Editing a nanobody against a Niveibacterium GNAT superfamily N-acetyltransferase

Target: MLHIRLMTPGDLDPVFDLQCRAHTPDYHESRAALASRFERGRQSCFVAELGHRAVAYLLAHPWAGPPPILHHALPKLVMPDHLFLHDLAVLPEARGAGAAAALISALEKHCRRAGFGEIRLVALVDAVSFWQRRGWKPLGGVTLDRSYGVGARLKTRAVGG

Starting nanobody, numbered sequentially along the chain: QVQLVESGGGLVQAGGSLRLSCAASGFTIKDYNPYWYRQAPGKEREWVAAILPLYGIARYADSVKGRFTISRDNAKNTVYLQMNSLKPEDTAVYYCNVEDFRRYWNAKEYWGQGTQVTVSA

Computed backbone of the complex, before any changes:
């Protein structure tokens, strides 16, 4: 049975390990970079469990302005006006169980209740259609930092309303 | 017995101020996200404000920004809404609501009974 719960500080090590198993090396961030996003997003980071085992996570945090630089600790937050979805990862062996959709749904509920109005993310080239099918639309007029790689696209979705 | 009880509503002239209180009993408000909602006659309930304790911020609907302030006092187990520069459009029943921020599936949620705010022209 799939359960979604709020991420806690005790989840940092398991999430760091899960990142390494779910993503290619170019996108492995340091524990400090992940911890920085968790600390900013204490109410918007989630873990999906299957049979009491963590199989997926979502890291998101309040934000303002252009997407943050990958791999770096987040700077001071000034007047957030949206949620930024930093990372969504599912263990390869757990894919197809609905974990990604459930994690996204939890974030959307939080976005609505917290009154942020939208969720932004940077879609890597291979993920553009995944996010488009879920209602994320291109957001122009912003230059992405080079840390996101070639072909990455800033996207946004209005929530609530 | 778990309860949220709002108080502090009433009749006030436009431009005036009111302070709503929402006292919790039977649970500790510290572990919850506090919210205020309102519902005008013939309209749907609308979100007004939230405290997000683990972020350390408060959020407001555009229609009330700069005029309303949500706050809480954990020692008194109470949530407040300070309403300044009131307008006739603010006339509504105001509801206090709290949601457990530690769970996301099947989160515990409590609602108050509501308190009437009427702003005369």
């Amino acid at each position: 049975m799939l359960h979604i719960r709020l991420m806690t500080p005790g989840d940092l090590d398991p999430v760091f390990d899960l990142q390494c198993r779910a993503h290619t090396p170019d996108y492995h961030e340091s524990r400090a970079a992940l911890a920085s996003r968790f600390e900013r997003g204490r109410q918007s980071c989630f873990v999906a469990e299957l049979g009491h085992r963590a199989v997926a996570y979502l890291l998101a945090h309040p934000w303002a302005g252009p997407p943050p630089i990958l791999h770096h600790a987040l700077p001071k937050l000034v007047m957030p006006d949206h949620l930024f979805l930093h990372d969504l990862a599912v263990l390869p062996e757990a894919r197809g169980a609905g974990a990604a959709a459930a994690l996204i749904s939890a974030l959307e509920k939080h976005c609505r209740r917290a009154g942020f109005g939208e969720i932004r993310l940077v879609a890597l080239v291979d993920a553009v259609s995944f996010w488009q099918r879920r209602g994320w639309k291109p957001l122009g007029g912003v230059t992405l930092d080079r840390s996101y790689g070639v072909g990455a696209r800033l996207k946004t979705r209005a929530v609530g309303g | 017995q778990v309860q949220l009880v709002e108080s502090g509503g009433g009749l006030v002239q436009a431009g005036g101020s009111l302070r709503l209180s929402c006292a919790a009993s039977g649970f500790t408000i510290k572990d919850y996200n506090p919210y205020w909602y309102r519902q005008a006659p013939g309209k749907e309930r609308e979100w007004v404000a939230a405290i997000l304790p683990l972020y350390g911020i408060a959020r407001y609907a555009d229609s009330v920004k700069g005029r309303f302030t949500i706050s809480r006092d954990n020692a008194k187990n109470t949530v407040y809404l300070q309403m300044n520069s009131l307008k006739p459009e603010d006339t509504a029943v105001y509801y206090c609501n709290v949601e457990d921020f530690r769970r996301y599936w099947n989160a515990k949620e409590y609602w108050g009974q509501g308190t009437q705010v009427t702003v005369s022209a």

All structures and binding changes here come from a computational model judging predicted interfaces, and none is measured.

1. The nanobody edits are alanine 50 to aspartate, leucine 54 to glutamine and arginine 102 to isoleucine. Ala50 grazes target Arg113, and Arg102 grazes target Leu6. Leu54 rests against target Arg42 and Gln43, hydrogen bonding to Gln43 through its backbone. The sequence containing these edits is predicted to bind far more loosely than the start, with no reliable placement. Losing leucine's nonpolar surface may contribute, but the edits cannot be separated.

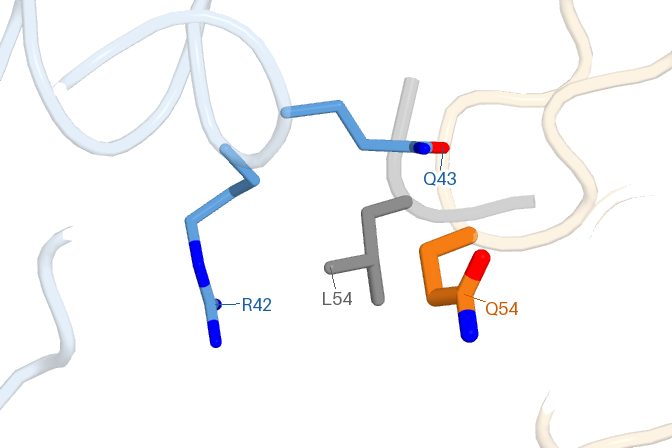
Leucine 54 to glutamine, overlaid on the earlier pose by target Arg42 and Gln43, with the old side chain gray, the new one orange and target residues blue. Each close-up shows one of several predicted models, with close polar atoms joined by dashes; the description keeps to bonds found in a majority of the models.

2. This trial changes asparagine 33 to phenylalanine, leucine 54 to isoleucine and glutamate 99 to arginine. Asn33 hydrogen bonds to target Gln43, beside Leu54, and Glu99 forms salt bridges with target Lys109 and Arg113. The variant's predicted affinity is far below the starting design's, and its pose is uncertain. Charge reversal is a plausible cause, since Arg99 would face positive side chains.

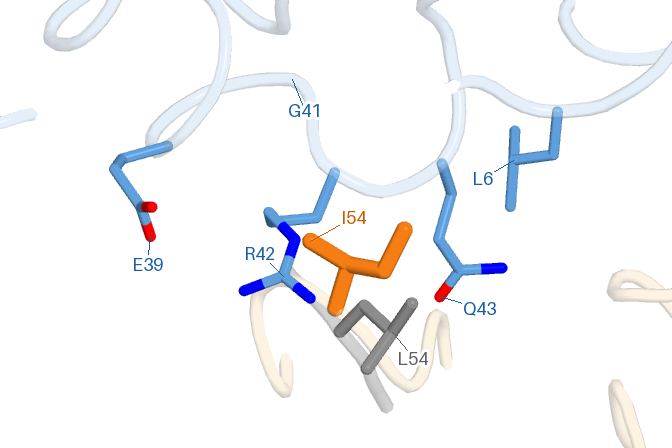
Leucine 54 to isoleucine, overlaid on the earlier pose near target Arg42 and Gln43.

3. Next come leucine 52 to lysine, leucine 54 to serine and glutamate 109 to valine. Leu52 contacts target Ala114, Leu54 covers target Arg42 and Gln43, and the binder's Glu109 pairs with target Arg113. Modelled binding after these edits is much weaker, without a dependable pose. Valine cannot keep the salt bridge, and lysine probably suits the nonpolar Ala114 poorly.

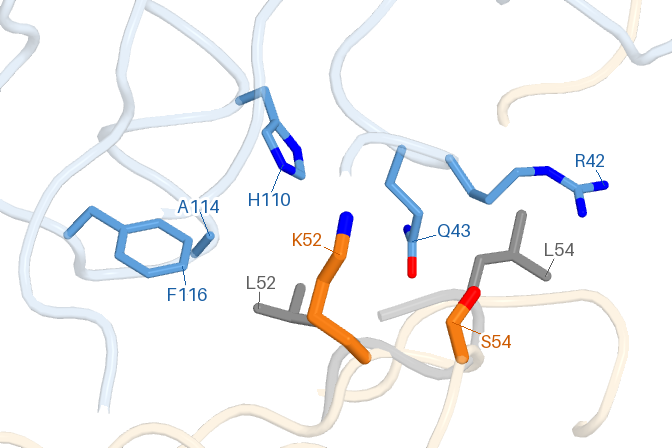
Leucine 52 to lysine and leucine 54 to serine, overlaid on the earlier pose near target Arg42, Gln43 and Ala114.

4. Here the edits are leucine 52 to aspartate, proline 53 to valine and phenylalanine 101 to tyrosine. Leu52 sits against target Ala114, while target Gln43 meets Phe101 and just brushes Pro53. In summary, the prediction is a large setback, with no clear docking. Burying a charge at 52 could be costly, and removing proline could loosen CDR2.

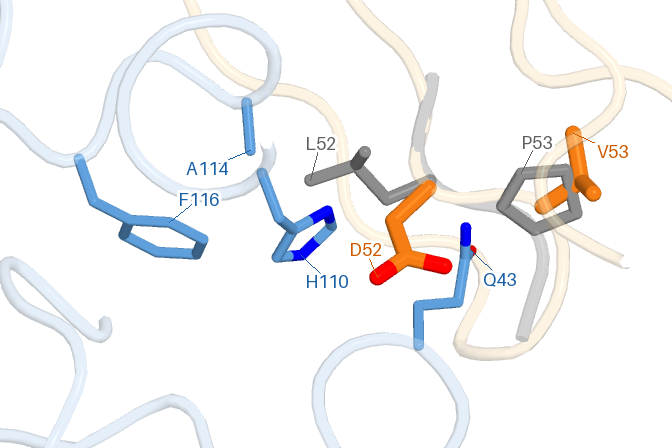
Leucine 52 to aspartate and proline 53 to valine, overlaid on the earlier pose near target Gln43 and Ala114.

5. This variant has leucine 52 to lysine, tyrosine 55 to histidine and isoleucine 57 to leucine. Leu52 meets target Ala114, and Ile57 skims target Pro80 and Phe116. Tyr55 lies among target Gly41, Gln43, Pro62, His110 and Phe116, hydrogen bonding to Ser44 and His110. The sequence is expected to bind far more loosely, and the model cannot place it securely. A charge at 52 is again a suspect, so the starting design remains the best so far.

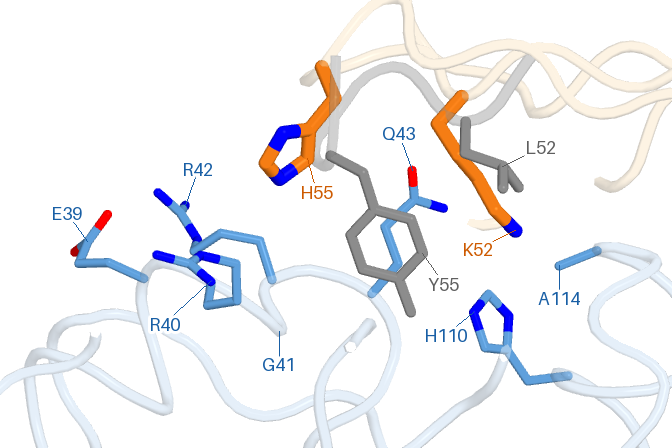
Tyrosine 55 to histidine and leucine 52 to lysine, overlaid on the earlier pose near target Gln43, His110 and Ala114.

6. The edits are tyrosine 55 to aspartate, isoleucine 57 to leucine and tryptophan 105 to aspartate. Tyr55 has the broad contacts just described, Ile57 skims target Pro80 and Phe116, and Trp105 leans on target Ile4. Predicted affinity is far higher than for the best design so far, and all three edits carry forward. Asp55 contacts target Gln43 and hydrogen bonds to the backbone of Arg42 and Gln43. Leu57 settles against target Pro62 and Pro80, and Asp105 hydrogen bonds to target His3.

Elsewhere, binder Leu52 reaches target His110, while binder Arg59 and Arg102 gain hydrogen bonds to the backbone of target Ala114 and Leu6, respectively. A small carboxylate may suit the target loop's backbone NH groups while leaving room for leucine against the prolines, though no edit can be credited alone.

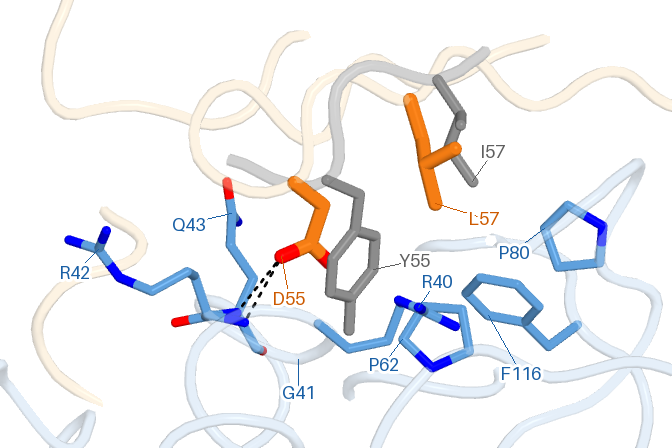
Tyrosine 55 to aspartate and isoleucine 57 to leucine, with target Arg42, Gln43, Pro62 and Pro80.

7. Now come tyrosine 35 to arginine, leucine 54 to phenylalanine and tyrosine 104 to phenylalanine. Tyr35 lies against target Arg113, and Leu54 against target Arg42 and Gln43. Tyr104 pairs backbones with target Ile4 and touches Ile4, Ala106 and Lys109. Computed binding is much weaker, with no trustworthy pose. Arg35 might repel target Arg113, and a ring at 54 might crowd the target loop.

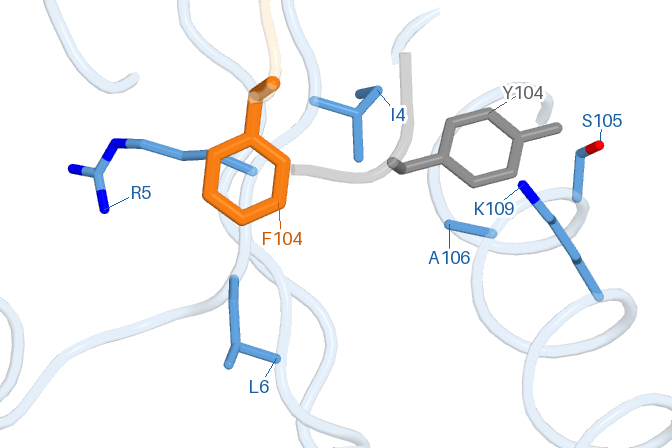
Tyrosine 104 to phenylalanine, overlaid on the earlier pose near target Ile4, Ala106 and Lys109.

8. This trial makes proline 53 to histidine, arginine 59 to methionine and aspartate 105 to tyrosine. Pro53 brushes target Gln43, and Asp105 bonds to target His3. Arg59 hydrogen bonds to the backbone of target Pro80, Ala114 and Gly115 and lies along Ala114 and Phe116. The predicted result is a major setback, with the placement unresolved. Methionine is long and flexible like arginine but cannot donate hydrogen bonds to those carbonyls, which may matter.

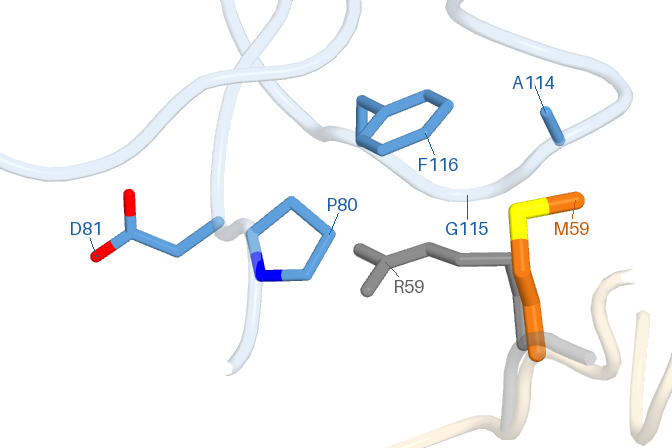
Arginine 59 to methionine, overlaid on the earlier pose near target Pro80, Ala114 and Gly115.

9. The changes are proline 53 to serine, leucine 57 to aspartate and phenylalanine 101 to tyrosine. Pro53 and Phe101 border target Gln43, and Leu57 rests on target Pro62 and Pro80. This sequence is predicted to bind far more loosely and finds no convincing pose. Proline rings offer a carboxylate little in exchange for shedding its water, so Asp57 is a reasonable suspect.

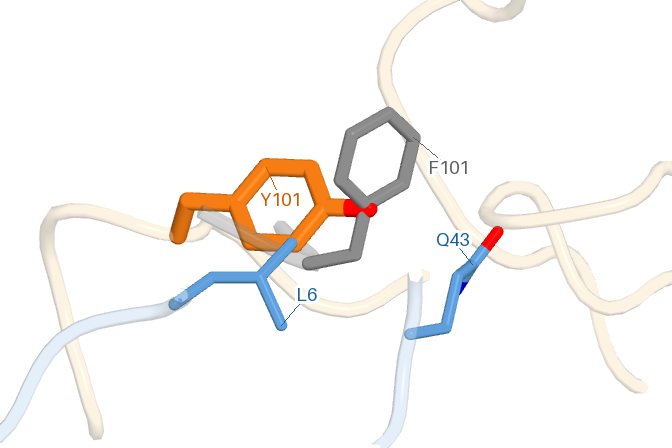
Phenylalanine 101 to tyrosine, overlaid on the earlier pose near target Leu6 and Gln43.

10. Here we have tyrosine 35 to glutamine, aspartate 55 to asparagine and arginine 59 to phenylalanine. Tyr35 flanks target Arg113, Asp55 bonds to the backbone of target Arg42 and Gln43, and Arg59 to that of target Pro80, Ala114 and Gly115. Modelled affinity is far below that of the best design so far, and the pose is doubtful. Phenylalanine cannot supply arginine's hydrogen bonds, and glutamine gives up the aromatic face beside target Arg113, so either could contribute.

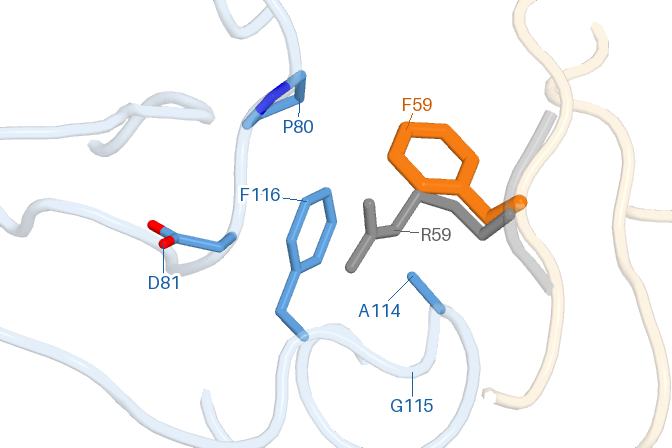
Arginine 59 to phenylalanine, overlaid on the earlier pose near target Pro80, Gly115 and Phe116.

11. The edits are leucine 52 to phenylalanine, arginine 103 to asparagine and tyrosine 104 to valine. Leu52 contacts target His110, Ala114 and Phe116, and Arg103 grazes target His3 and Ile4. Tyr104 pairs with the backbone of target Ile4 and touches Ile4, Ala106 and Lys109. Predicted binding is stronger, and this becomes the best design so far, with all three edits kept.

Phe52 spans target Gln43, His110 and Ala114, and Asn103 hydrogen bonds to target His3. Val104 keeps the backbone pairing and nestles against target Ile4, Arg5, Phe46 and Ala106. Valine favors extended backbones and may help CDR3 lie along the target's first strand, while the ring at 52 may fill its space better. Their separate shares are unknown.

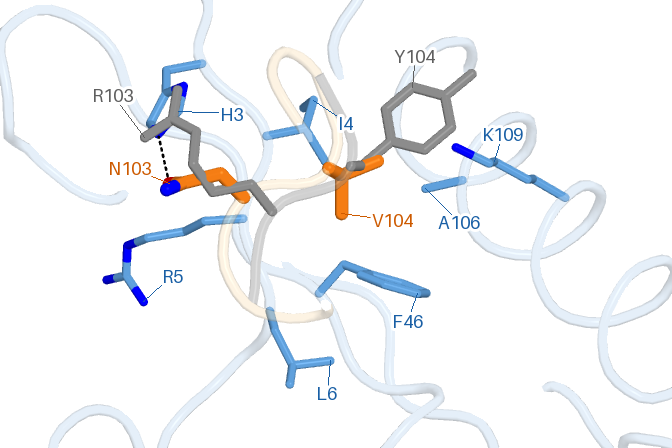
Tyrosine 104 to valine and arginine 103 to asparagine, with target His3, Ile4, Arg5, Phe46 and Ala106.

12. This variant carries phenylalanine 52 to leucine, arginine 59 to tryptophan and aspartate 105 to leucine. Phe52 spans target Gln43, His110 and Ala114, Arg59 bonds to the target backbone around Gly115, and Asp105 bonds to target His3 and the Ile4 backbone. Overall, the model predicts a large setback and gives no secure pose. Earlier designs accommodate Leu52, so disrupted hydrogen bonding at 59 or 105 seems the likelier cause.

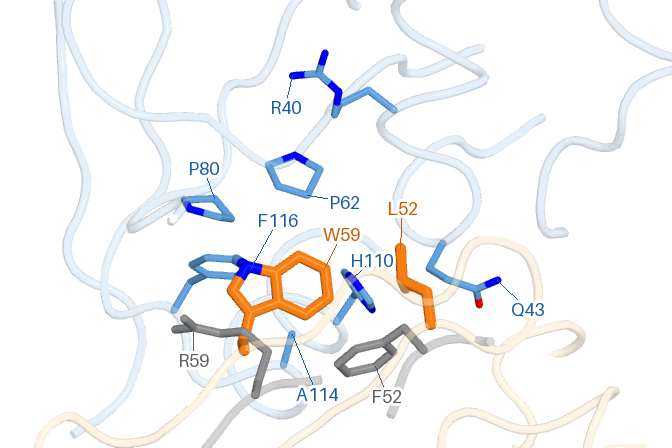
Arginine 59 to tryptophan and phenylalanine 52 to leucine, with target Pro80, His110, Ala114 and Phe116.

13. Next are aspartate 55 to asparagine, arginine 102 to aspartate and asparagine 103 to leucine. Asp55 engages target Arg42 and Gln43, Arg102 pairs backbones with target Leu6, and Asn103 bonds to target His3. The sequence containing them is computed to bind far more loosely. Asn55 keeps aspartate's contacts, but Asp102 and Leu103 make no stable ones, and the pose shifts. Hydrogen bonds also disappear from binder Tyr37 to target Arg113, binder Leu54 to target Gln43, and binder Val104 to target Ile4. This suggests that the CDR3 edits unseat the strand pairing, with effects across the interface.

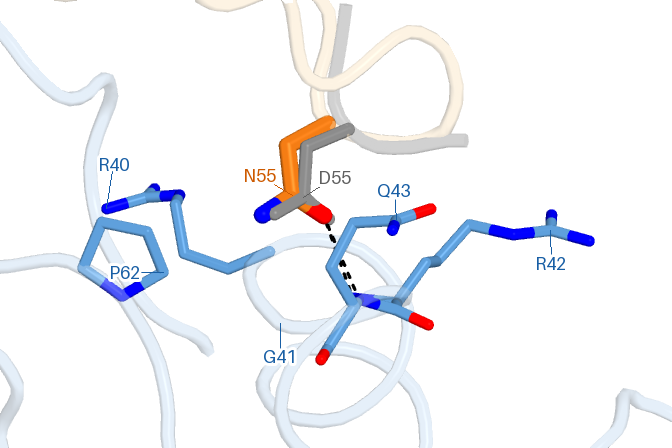
Aspartate 55 to asparagine, with target Arg42 and Gln43.

14. This trial changes arginine 59 to valine, phenylalanine 101 to valine and glutamate 109 to aspartate. Arg59 bonds to the target backbone around Gly115, Phe101 contacts target Leu6 and Gln43, and Glu109 pairs with target Arg113. Expected affinity is far lower than for the best design so far, with an uncertain placement. Every replacement is shorter and may miss its partners, and valine's side chain cannot hydrogen bond.

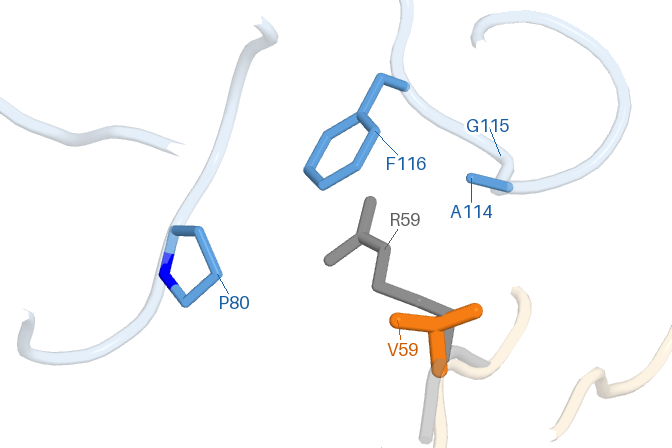
Arginine 59 to valine, overlaid on the earlier pose near target Pro80, Ala114 and Gly115.

15. The edits are phenylalanine 52 to histidine, phenylalanine 101 to tyrosine and arginine 102 to isoleucine. Phe52 meets target Gln43, His110 and Ala114, Phe101 meets target Leu6 and Gln43, and Arg102 pairs backbones with Leu6. Binding is predicted to be much weaker, without a reliable pose. More polar rings may fit these spots poorly, but the contacts offer no clear explanation.

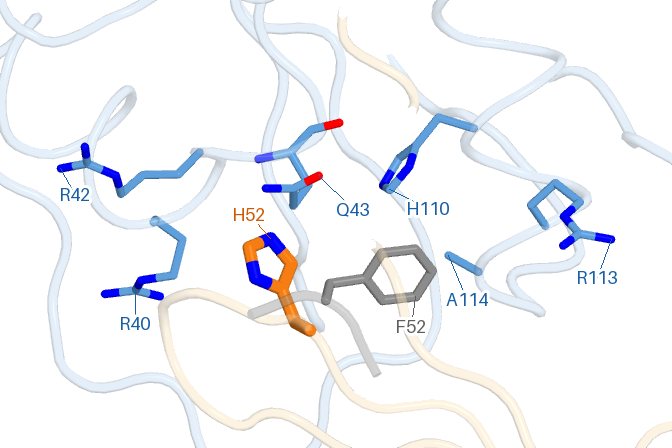
Phenylalanine 52 to histidine, with target Gln43, His110 and Ala114.

16. Here the changes are tyrosine 35 to arginine, phenylalanine 52 to glycine and glutamate 99 to glycine. Tyr35 lies against target Arg113, Phe52 against target Gln43, His110 and Ala114, and Glu99 pairs with target Lys109 and Arg113. The computed verdict is a large setback, with docking unresolved. The glycines remove packing and salt bridges, while Arg35 probably adds repulsion near this basic helix.

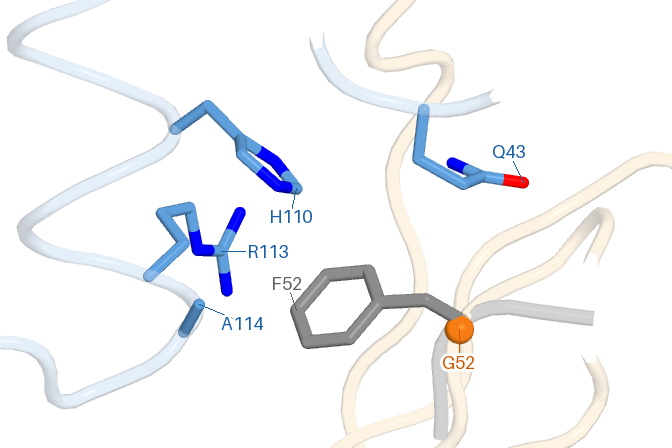
Phenylalanine 52 to glycine, overlaid on the earlier pose near target Gln43, His110 and Ala114.

17. This variant has leucine 54 to glutamate, aspartate 55 to histidine and arginine 102 to proline. Leu54 and Asp55 both engage target Arg42 and Gln43, and Arg102 pairs backbones with target Leu6. The sequence is predicted to bind far more loosely, and the model settles on no pose. Proline lacks a backbone NH and could disrupt the strand pairing, while the other edits may disturb the fit against the target loop.

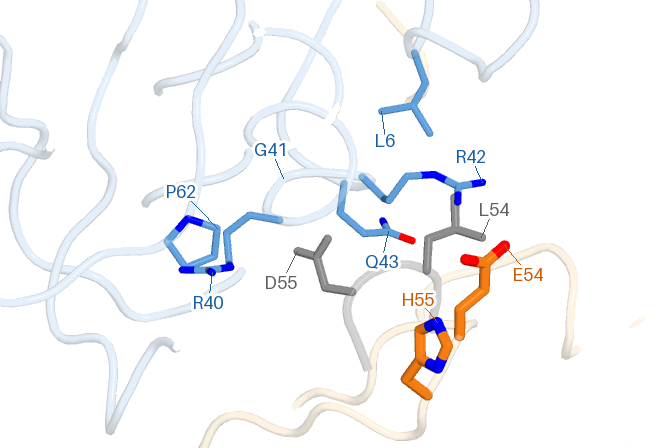
Leucine 54 to glutamate and aspartate 55 to histidine, overlaid on the earlier pose near target Arg42 and Gln43.

The best design overall is the one from trial 11, which includes the edits of trial 6. It is predicted to bind far better than the start, with a confidently modelled interface.

Final nanobody: QVQLVESGGGLVQAGGSLRLSCAASGFTIKDYNPYWYRQAPGKEREWVAAIFPLDGLARYADSVKGRFTISRDNAKNTVYLQMNSLKPEDTAVYYCNVEDFRNVDNAKEYWGQGTQVTVSA

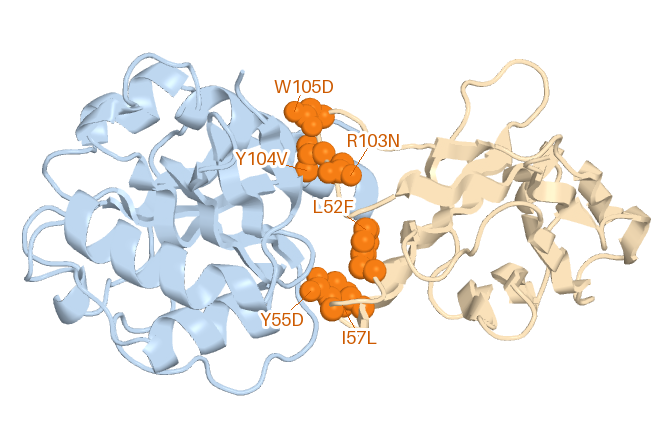
The final complex, with the target pale blue, the binder pale orange and side chains that differ from the start as orange spheres.

So what does this target want? At its basic helix, the predictions favor acidic binder residues, with Glu99 facing target Lys109 and Arg113 and Glu109 facing Arg113. Binder Tyr35, Tyr37, Trp47 and Asn97 also surround Arg113. Just beyond, they favor a long hydrogen bond donor, binder Arg59, for the target's backbone carbonyls.

Around the target's Arg42 and Gln43 loop, they favor small polar groups at binder Asn33 and Asp55, with nonpolar support from Phe52, Leu54 and Phe101, and with Leu57 against target Pro62 and Pro80. Along the target's first strand, they favor backbone pairing through binder Arg102 and a compact Val104, with polar Asn103 and Asp105 reaching target His3.

The predictions argue against positive charge at binder 35 or 99, charged residues at 52 or 57, replacing Leu54 or Arg59, and disturbing the CDR3 strand pairing. Because edits always come in groups, each preference for a single position remains an inference.